An arginine stands on one of the target's helices at the site studied here, offering both a positive charge and a long hydrocarbon stem. Glutamates lie nearby, along with a loop of exposed backbone. The target is a GDP-mannose pyrophosphatase, or possibly one domain of it, from unclassified Candidatus Omnitrophota, and the binder is a 63-residue minibinder.

Target sequence: MGSHPVKKISSRVLYRGGAATLRINTYQAPSGHRYRREVIQHPMSVVILPLLPGRRLLLIRQYRHAIGRTIYELPAGTSEPGEAPLPCAKRELAEETGHRAGRWERLCDFYPAPGISTERMVLYRAARVTPLARKVAMDADEIITTEAVTEKEALRMIRSNQILDAKTIVGLLVGLKRVRWS

Starting binder: MKRNEDMTEEDKLRLYIALRKNAKRIGNPALLLKADQAGTSKPKAVYDEASPEDQAAVRRALA

In silico complex, binder last:
């Protein structure tokens, strides 16, 4: 990677939310021209592909306030300060599905929306997924249910627009080493 | 609460989650950071250093 073609001149907080901070940044192009961009400063997140026996996997259904809909997603969540990616993934799987996994594999990192957000996601594949012997407390504001589906069913759900969430599509296609596309 | 050497990986995970939830509930960001830095590796150390009130709250969450 070479030089950075633009310089960030200033950054101002417009709003501090729970997980995300909205900023307005001023940049300068190599020409000297200055311009502004809205940026959502967001911590690192994880997304987990939790594999079950019988070529099945866990999905969640989660209400998403921004779009006003409940949609299918892989378990996922935002890290806290000081929280490493793997402990975060273990915690999110437990909190959202009541499951643990015996084996974890980091598959890739990606930016889900780099045009507006700093969020970077880490994709994990989790195997030997089993219910927790004792459940953990869920956050009261999380509206999440859990559902097991087959790998073939999940891939079909992408094609039929039943799965519309980007990180979930990435996780399924990368993590399942996807069946042949036609 | 089990001694550290008797804790399974699930025990540690559950304790880690309980410590985090208590720290958030009481609005203690220093405790939350301490819990998150320990993660699933050594959550018992964070529990052992906590006040008796915090320990009791965590045990109720694990019950």
């Amino acid at each position: 990677m070479g030089s950075h073609p633009v310089k960030k001149i200033s950054s101002r907080v417009l709003y501090r939310g729970g997980a995300a901070t909205l900023r307005i940044n001023t940049y300068q192009a190599p020409s000297g021209h200055r311009y502004r961009r809205e940026v959502i400063q967001h911590p690192m997140s994880v997304v987990i592909l939790p594999l079950l026996p019988g070529r099945r996997l866990l999905l969640i259904r989660q209400y998403r306030h921004a779009i006003g809909r409940t949609i299918y997603e892989l378990p996922a969540g935002t890290s806290e300060p000081g929280e490493a990616p793997l402990p975060c993934a273990k915690r999110e799987l437990a909190e959202e599905t009541g499951h643990r996994a015996g084996r974890w594999e980091r598959l890739c990192d990606f930016y889900p929306a780099p045009g507006i957000s700093t969020e970077r996601m880490v994709l994990y594949r989790a195997a030997r997924v089993t219910p927790l012997a004792r459940k953990v407390a869920m956050d009261a504001d999380e509206i999440i249910t859990t559902e097991a589906v087959t790998e073939k069913e999940a891939l079909r759900m992408i094609r039929s627009n039943q799965i519309l969430d980007a990180k979930t599509i990435v996780g399924l296609l990368v993590g399942l080493k996807r069946v042949r596309w036609s | 609460m089990k001694r550290n050497e008797d804790m399974t990986e699930e025990d540690k995970l559950r304790l880690y989650i309980a410590l985090r939830k208590n720290a958030k509930r009481i609005g203690n960001p220093a405790l939350l950071l301490k819990a998150d830095q320990a993660g699933t590796s050594k959550p018992k150390a964070v529990y052992d250093e906590a006040s008796p009130e915090d320990q009791a709250a965590v045990r109720r969450a694990l019950a």

No binder here has been made or tested, so all structures and binding effects are predictions. Each trial makes substitutions in the parent sequence, the best binder so far, and is compared with it.

## Trial 1: L13F/K24R

Problem. On the binder's first helix, Leu13 rests against target Lys90, and Lys24 forms a salt bridge with target Glu80. What does L13F/K24R do?

Solution. Predicted binding is much weaker, and the variant has no reliable pose. Arginine keeps the charge, while phenylalanine adds a rigid ring that may fit poorly, but their effects cannot be separated. The parent sequence stays.

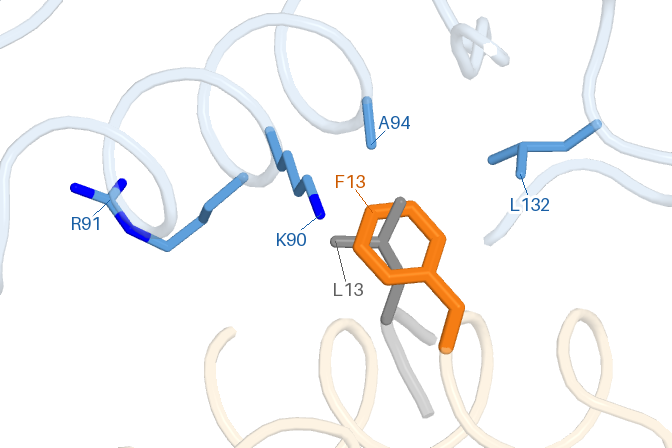
L13F near target Lys90, Arg91, Ala94 and Leu132, with the old side chain gray, the new one orange and target residues blue. Each close-up shows one of several predicted models, with close polar atoms joined by dashes; the text counts only contacts that most of the models share.

## Trial 2: L13F/Y16F

Problem. Binder Tyr16, a turn beyond Leu13, hydrogen-bonds to target Glu83 and lies against Pro87 and Arg91. How does L13F/Y16F compare?

Solution. The pair is predicted to weaken binding and is dropped. Its placement is uncertain. Phenylalanine lacks the hydroxyl that reaches Glu83, a plausible cost, though L13F could also be responsible.

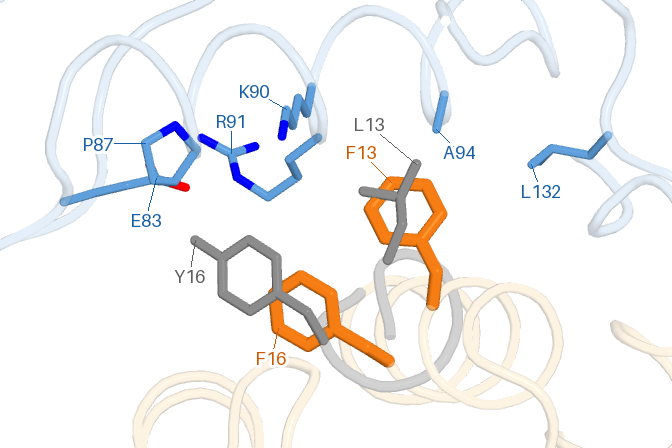
L13F/Y16F with target Glu83, Pro87, Lys90 and Arg91.

## Trial 3: R14K/T40I

Problem. Binder Arg14 hydrogen-bonds to the backbone of target Arg134 and Lys135, and leans on Arg134 despite their like charges. Thr40, in a binder loop, grazes target Pro87 and Lys90. What follows from R14K/T40I?

Solution. The variant is inferior by the score, has no dependable pose and is set aside. Lysine may be unable to reproduce the hydrogen bonds of arginine's broad guanidinium group, but T40I could contribute too.

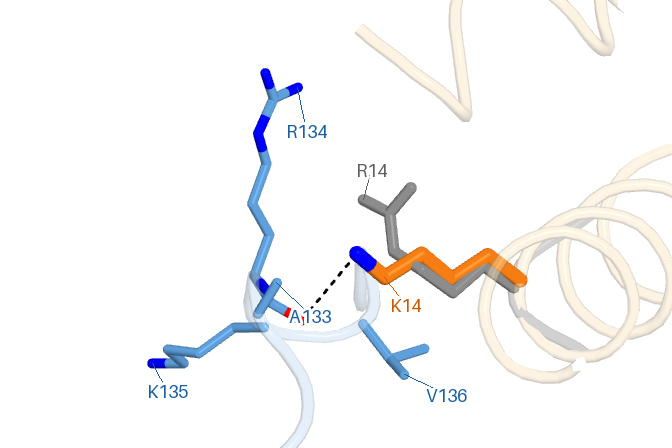
R14K beside target Ala133, Arg134, Lys135 and Val136.

## Trial 4: L13I/Y16R

Problem. Binder Leu13 and Tyr16 together cover Pro87, Lys90 and Arg91 on the target helix, with Tyr16 also bonded to Glu83. What is the effect of L13I/Y16R?

Solution. Predicted binding is weaker, so the parent sequence is retained. No trustworthy pose emerges. Arginine might pair with Glu83, but it removes the ring and brings positive charge near Arg91, while isoleucine reshapes the neighboring contact. Either could matter.

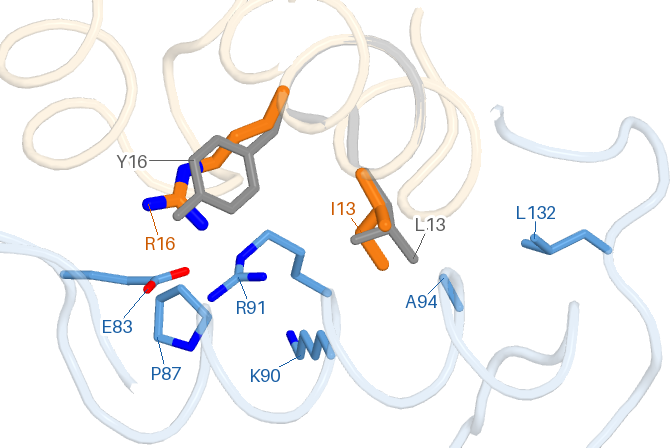
L13I/Y16R laid onto the parent's pose, with target Glu83, Pro87, Lys90 and Arg91.

## Trial 5: E10D/L13Y

Problem. Binder Glu10, on the first helix, lies against target Arg100, Leu132 and Ala133 and hydrogen-bonds to the backbone of Ala133 and Arg134. Leu13 touches target Lys90. How does E10D/L13Y fare?

Solution. It is far inferior by the score and is discarded, with its pose unresolved. Aspartate may be too short to reach the backbone, and tyrosine may be too bulky at position 13.

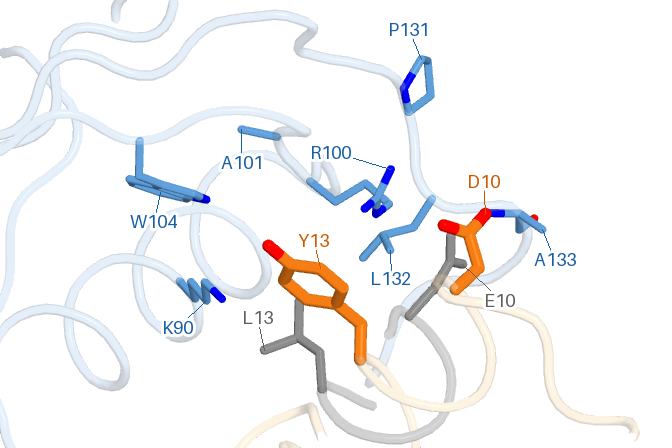
E10D/L13Y with target Lys90, Arg100, Leu132 and Ala133.

## Trial 6: E10Y

Problem. Binder Glu10 holds its carboxylate against the target backbone at Ala133 and Arg134. What does E10Y do alone?

Solution. This substitution is predicted to weaken binding greatly and is not kept. The variant cannot be placed with confidence, but position 10 is now isolated. A neutral ring probably cannot replace a carboxylate that accepts backbone hydrogen bonds near the positive Arg100.

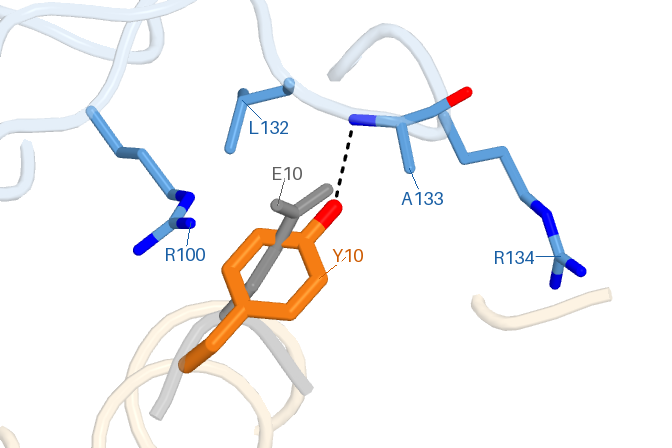
E10Y near target Arg100, Leu132, Ala133 and Arg134.

## Trial 7: I17Y

Problem. Binder Ile17, midway along the first helix, sits against target Arg91 and Val136. What happens with I17Y?

Solution. Predicted binding is much weaker, no convincing pose is found, and isoleucine stays. The space between the arginine's stem and the valine seems to suit a compact hydrophobic side chain better than a long ring with a polar tip.

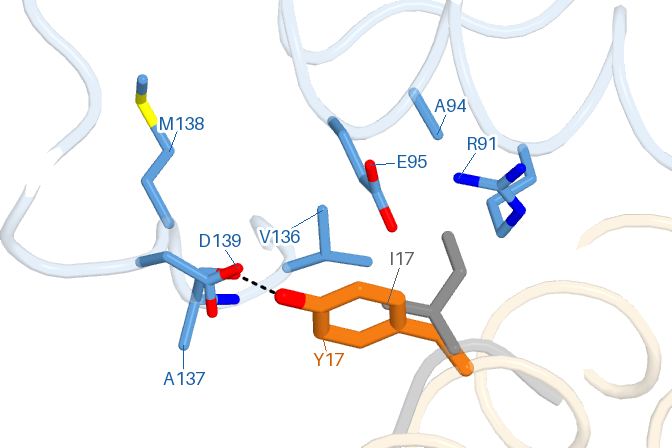
I17Y among target Arg91, Ala94, Glu95 and Val136.

## Trial 8: K21R/E49A

Problem. Binder Lys21, on the first helix, touches target Ala137, hydrogen-bonds to its backbone and forms a salt bridge with Asp139. Glu49, on the third helix, has no lasting target contact. How does K21R/E49A compare?

Solution. Predicted binding is stronger, and this becomes the parent sequence. Arg21 keeps the Ala137 hydrogen bond, pairs with target Glu95 and touches Met138. Binder Thr40 also settles against target Pro87, while Ala49 stays clear of the target. Arginine's wider spread of hydrogen-bond donors may help, but neither substitution is tested alone.

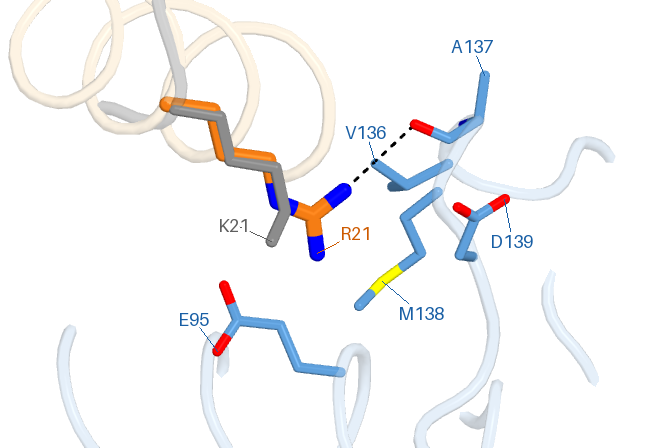
K21R with target Glu95, Ala137, Met138 and Asp139.

## Trial 9: D36N

Problem. Asp36, on the binder's second helix, lies against target Glu80 and Glu83, which share its negative charge. What is the effect of D36N?

Solution. D36N is predicted to strengthen binding and is carried forward. Asn36 hydrogen-bonds to the backbone of target Pro81 and rests on Gly82 and Glu83. The amide probably helps by removing repulsion and supplying a hydrogen-bond donor with little change in size.

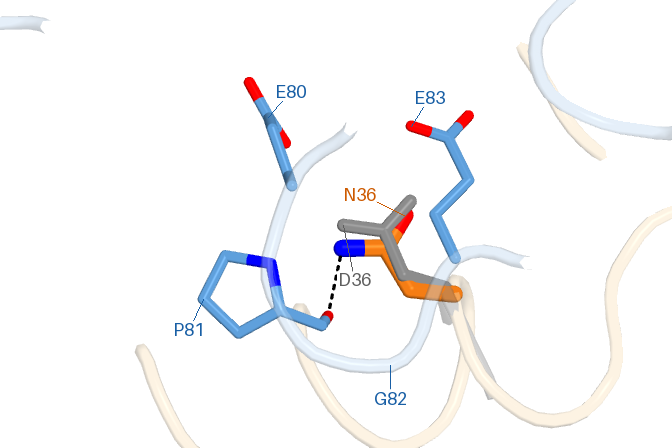
D36N beside target Glu80, Pro81, Gly82 and Glu83.

## Trial 10: E9D/R21Q

Problem. Binder Glu9, on the first helix, makes no persistent target contact. In the current parent sequence, Arg21 pairs with target Glu95 and Asp139, touches Ala137 and bonds to its backbone. What does E9D/R21Q do?

Solution. Predicted binding is essentially unchanged, and the parent sequence stays. Gln21 keeps the Ala137 hydrogen bond without the salt bridges, and Asp9 only brushes target Arg100. Reaching that backbone may matter more than charge at position 21, unless E9D masks a loss.

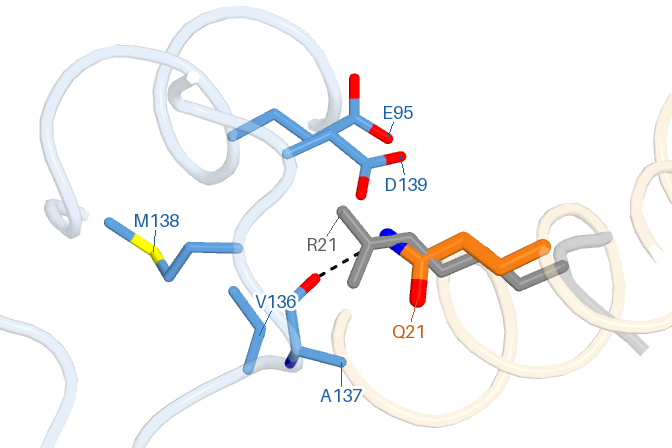
R21Q with target Glu95, Ala137, Met138 and Asp139.

## Trial 11: R20G/A63L

Problem. Arg20, on the binder's first helix, forms a salt bridge with target Glu80 and lies along the like-charged Arg91. The terminal Ala63 just reaches target Arg134. How does R20G/A63L fare?

Solution. The variant is inferior by the score and is dropped. Gly20 has no stable target contact, while Leu63 makes a backbone hydrogen bond with Arg134. Binder Arg14 loses its bond to the Arg134 backbone, and Arg21 no longer rests on Ala137. Losing Arg20's contacts and placing flexible glycine in a helix are likely costs, though A63L may share the responsibility.

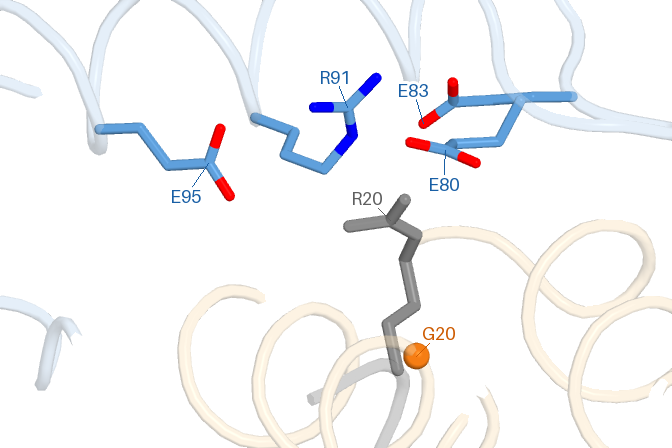
R20G near target Glu80, Glu83, Arg91 and Glu95.

## Trial 12: E10R/R21N

Problem. Binder Glu10 bonds to the target backbone at Ala133 and Arg134. Arg21 does so at Ala137 and also pairs with Glu95 and Asp139. What follows from E10R/R21N?

Solution. Predicted binding is far weaker, and the parent sequence stands. Arg10 still touches target Arg100 and Leu132 but loses the backbone bonds, and Asn21 merely skims Glu95. Binder Arg14 and Leu62 lose hydrogen bonds to target Arg134, although Asn36 gains one to Glu80. Charge reversal beside Arg100 and shorter reach at position 21 may both loosen the hold on the loop.

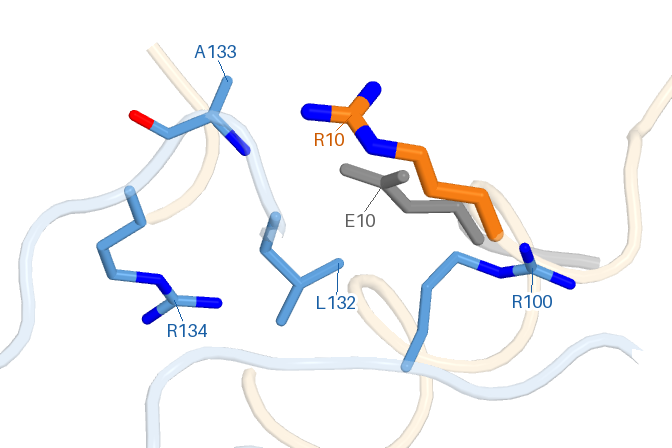
E10R with target Arg100, Leu132, Ala133 and Arg134.

## Trial 13: I17Q/L32Y

Problem. Binder Ile17 contacts target Arg91 and Val136, while Leu32, on the second helix, lightly touches target Glu80. What happens with I17Q/L32Y?

Solution. The pair is predicted to weaken binding sharply and is discarded. No firm pose is obtained. A polar amide may suit Ile17's hydrophobic contact poorly, but the part played by L32Y is unknown.

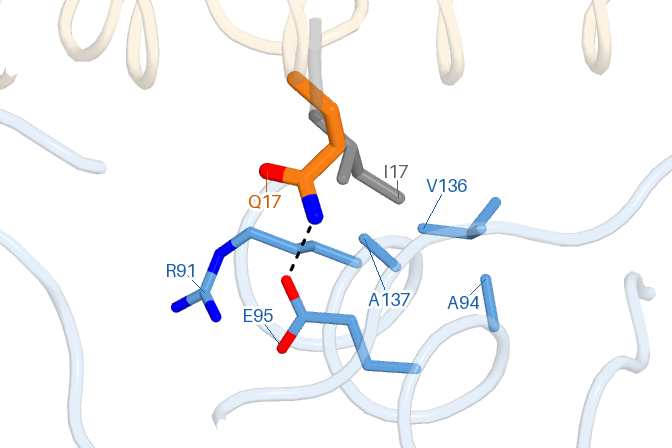
I17Q among target Arg91, Ala94, Glu95 and Val136.

## Trial 14: K24Y

Problem. Binder Lys24 forms a salt bridge with target Glu80. How does K24Y compare?

Solution. It is far inferior by the score, so lysine remains. Tyr24 hydrogen-bonds to Glu80 and lies against it, yet these contacts apparently cannot replace the charge pair. Charge may not be the whole requirement, since K24R also appears in a much weaker prediction, albeit alongside L13F.

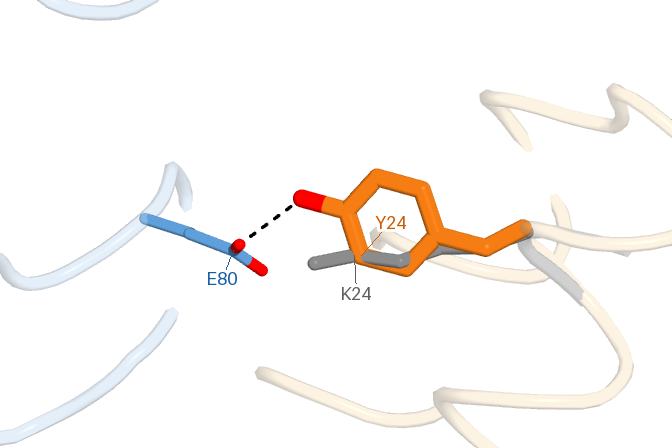
K24Y beside target Glu80.

## Trial 15: E10M

Problem. Binder Glu10 combines contact with target Arg100, Leu132 and Ala133 with hydrogen bonds to the loop backbone. What does E10M do?

Solution. Predicted binding is much weaker, and glutamate is retained. Met10 still lies against Arg100 and Leu132, but the backbone bonds disappear, as does binder Thr40's contact with target Pro87. Similar length is apparently insufficient. Every replacement tried here fits a need for a carboxylate at glutamate's reach.

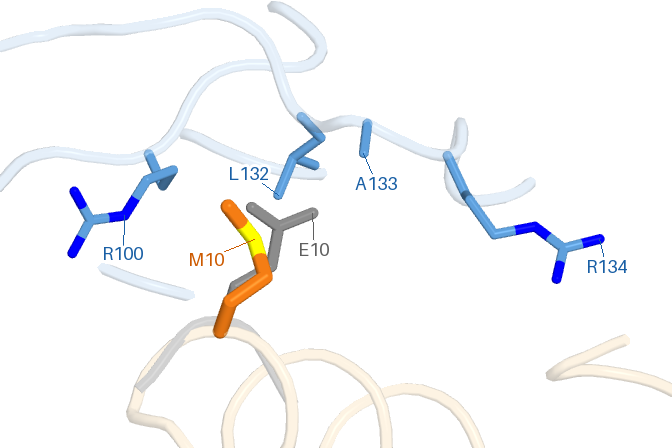
E10M near target Arg100, Leu132, Ala133 and Arg134.

## Trial 16: N22H/A57G

Problem. Binder Asn22, on the first helix, and Ala57, on the fourth, have no sustained contact with the target. What is the effect of N22H/A57G?

Solution. The variant is superior by the score and becomes the parent sequence. Neither new residue engages the target, and binder Leu33 loses its contact with target Pro81. The contacts do not explain the gain, and neither substitution can be credited alone.

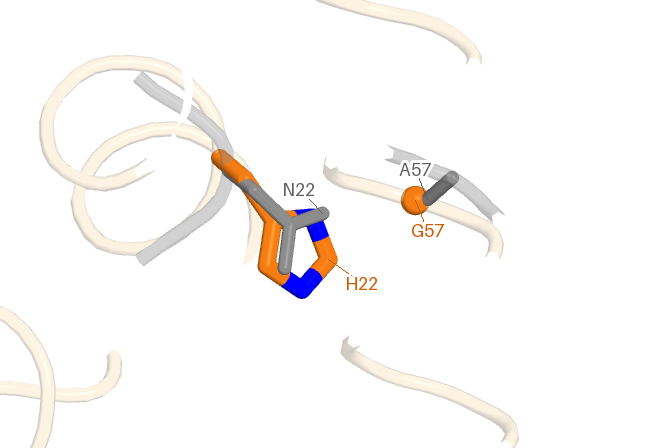
N22H/A57G, with no target residue close enough to be drawn.

## Trial 17: I17W

Problem. Binder Ile17 is seated against target Arg91 and Val136. How does I17W fare?

Solution. Tryptophan is predicted to weaken binding greatly and is not adopted. Trp17 touches target Glu95, Val136 and Ala137 and bonds to the Ala137 backbone, while binder Arg20 gains a salt bridge with Glu95. However, position 17 loses its contact with Arg91. As with tyrosine, a large ring probably fits poorly where isoleucine sits, whatever new contacts it makes.

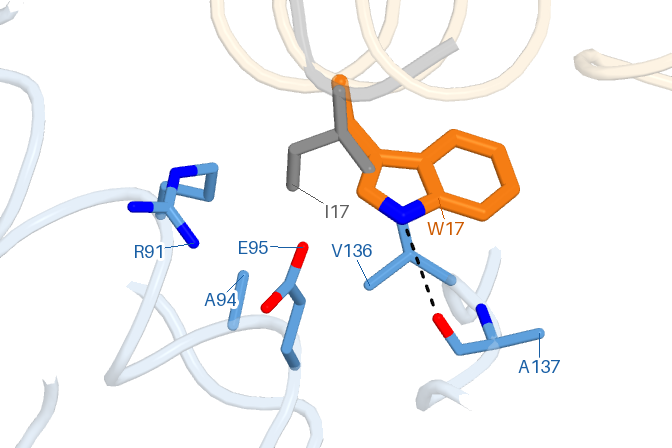
I17W among target Arg91, Glu95, Val136 and Ala137.

## The resulting binder

The best design comes from trial 16 and carries K21R/N22H/D36N/E49A/A57G. Its predicted binding is much stronger than that of the starting binder, and its interface is modelled with confidence.

Final binder: MKRNEDMTEEDKLRLYIALRRHAKRIGNPALLLKANQAGTSKPKAVYDAASPEDQAGVRRALA

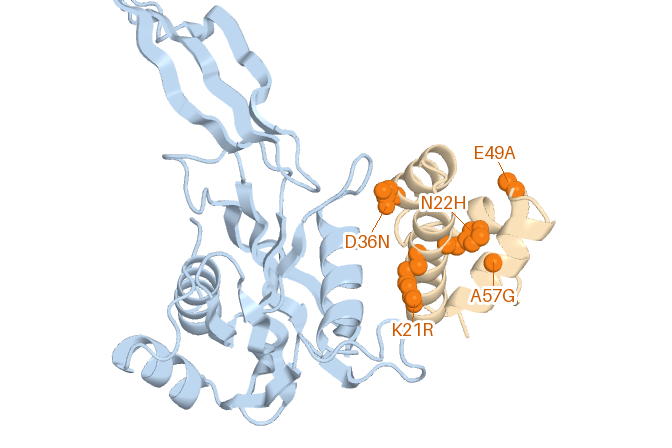
The final complex, with the target pale blue, the binder pale orange and side chains that differ from the start shown as orange spheres.

## What this target wants

The predictions favor a first helix that spans the target's Arg91 helix and the loop from Leu132 to Ala137. The clearest preferences are glutamate at binder position 10 for the Ala133 and Arg134 backbone, compact hydrophobic isoleucine at 17 against Arg91 and Val136, and lysine at 24 for Glu80. At 36, they favor neutral asparagine, bonded to the backbone of target Pro81.

Other preferences rest on paired substitutions and are less certain. They include binder Leu13 against target Lys90, Arg14 bonded to the Arg134 backbone, Tyr16 meeting Glu83, Pro87 and Arg91, and Arg20 paired with Glu80 and Glu83. Position 21 appears to need a donor long enough to reach the Ala137 backbone, such as arginine or glutamine.

The predictions argue against losing the carboxylate at 10, placing large rings at 17, trading the lysine at 24 for tyrosine, or putting an acidic side chain at 36 beside the target's glutamates.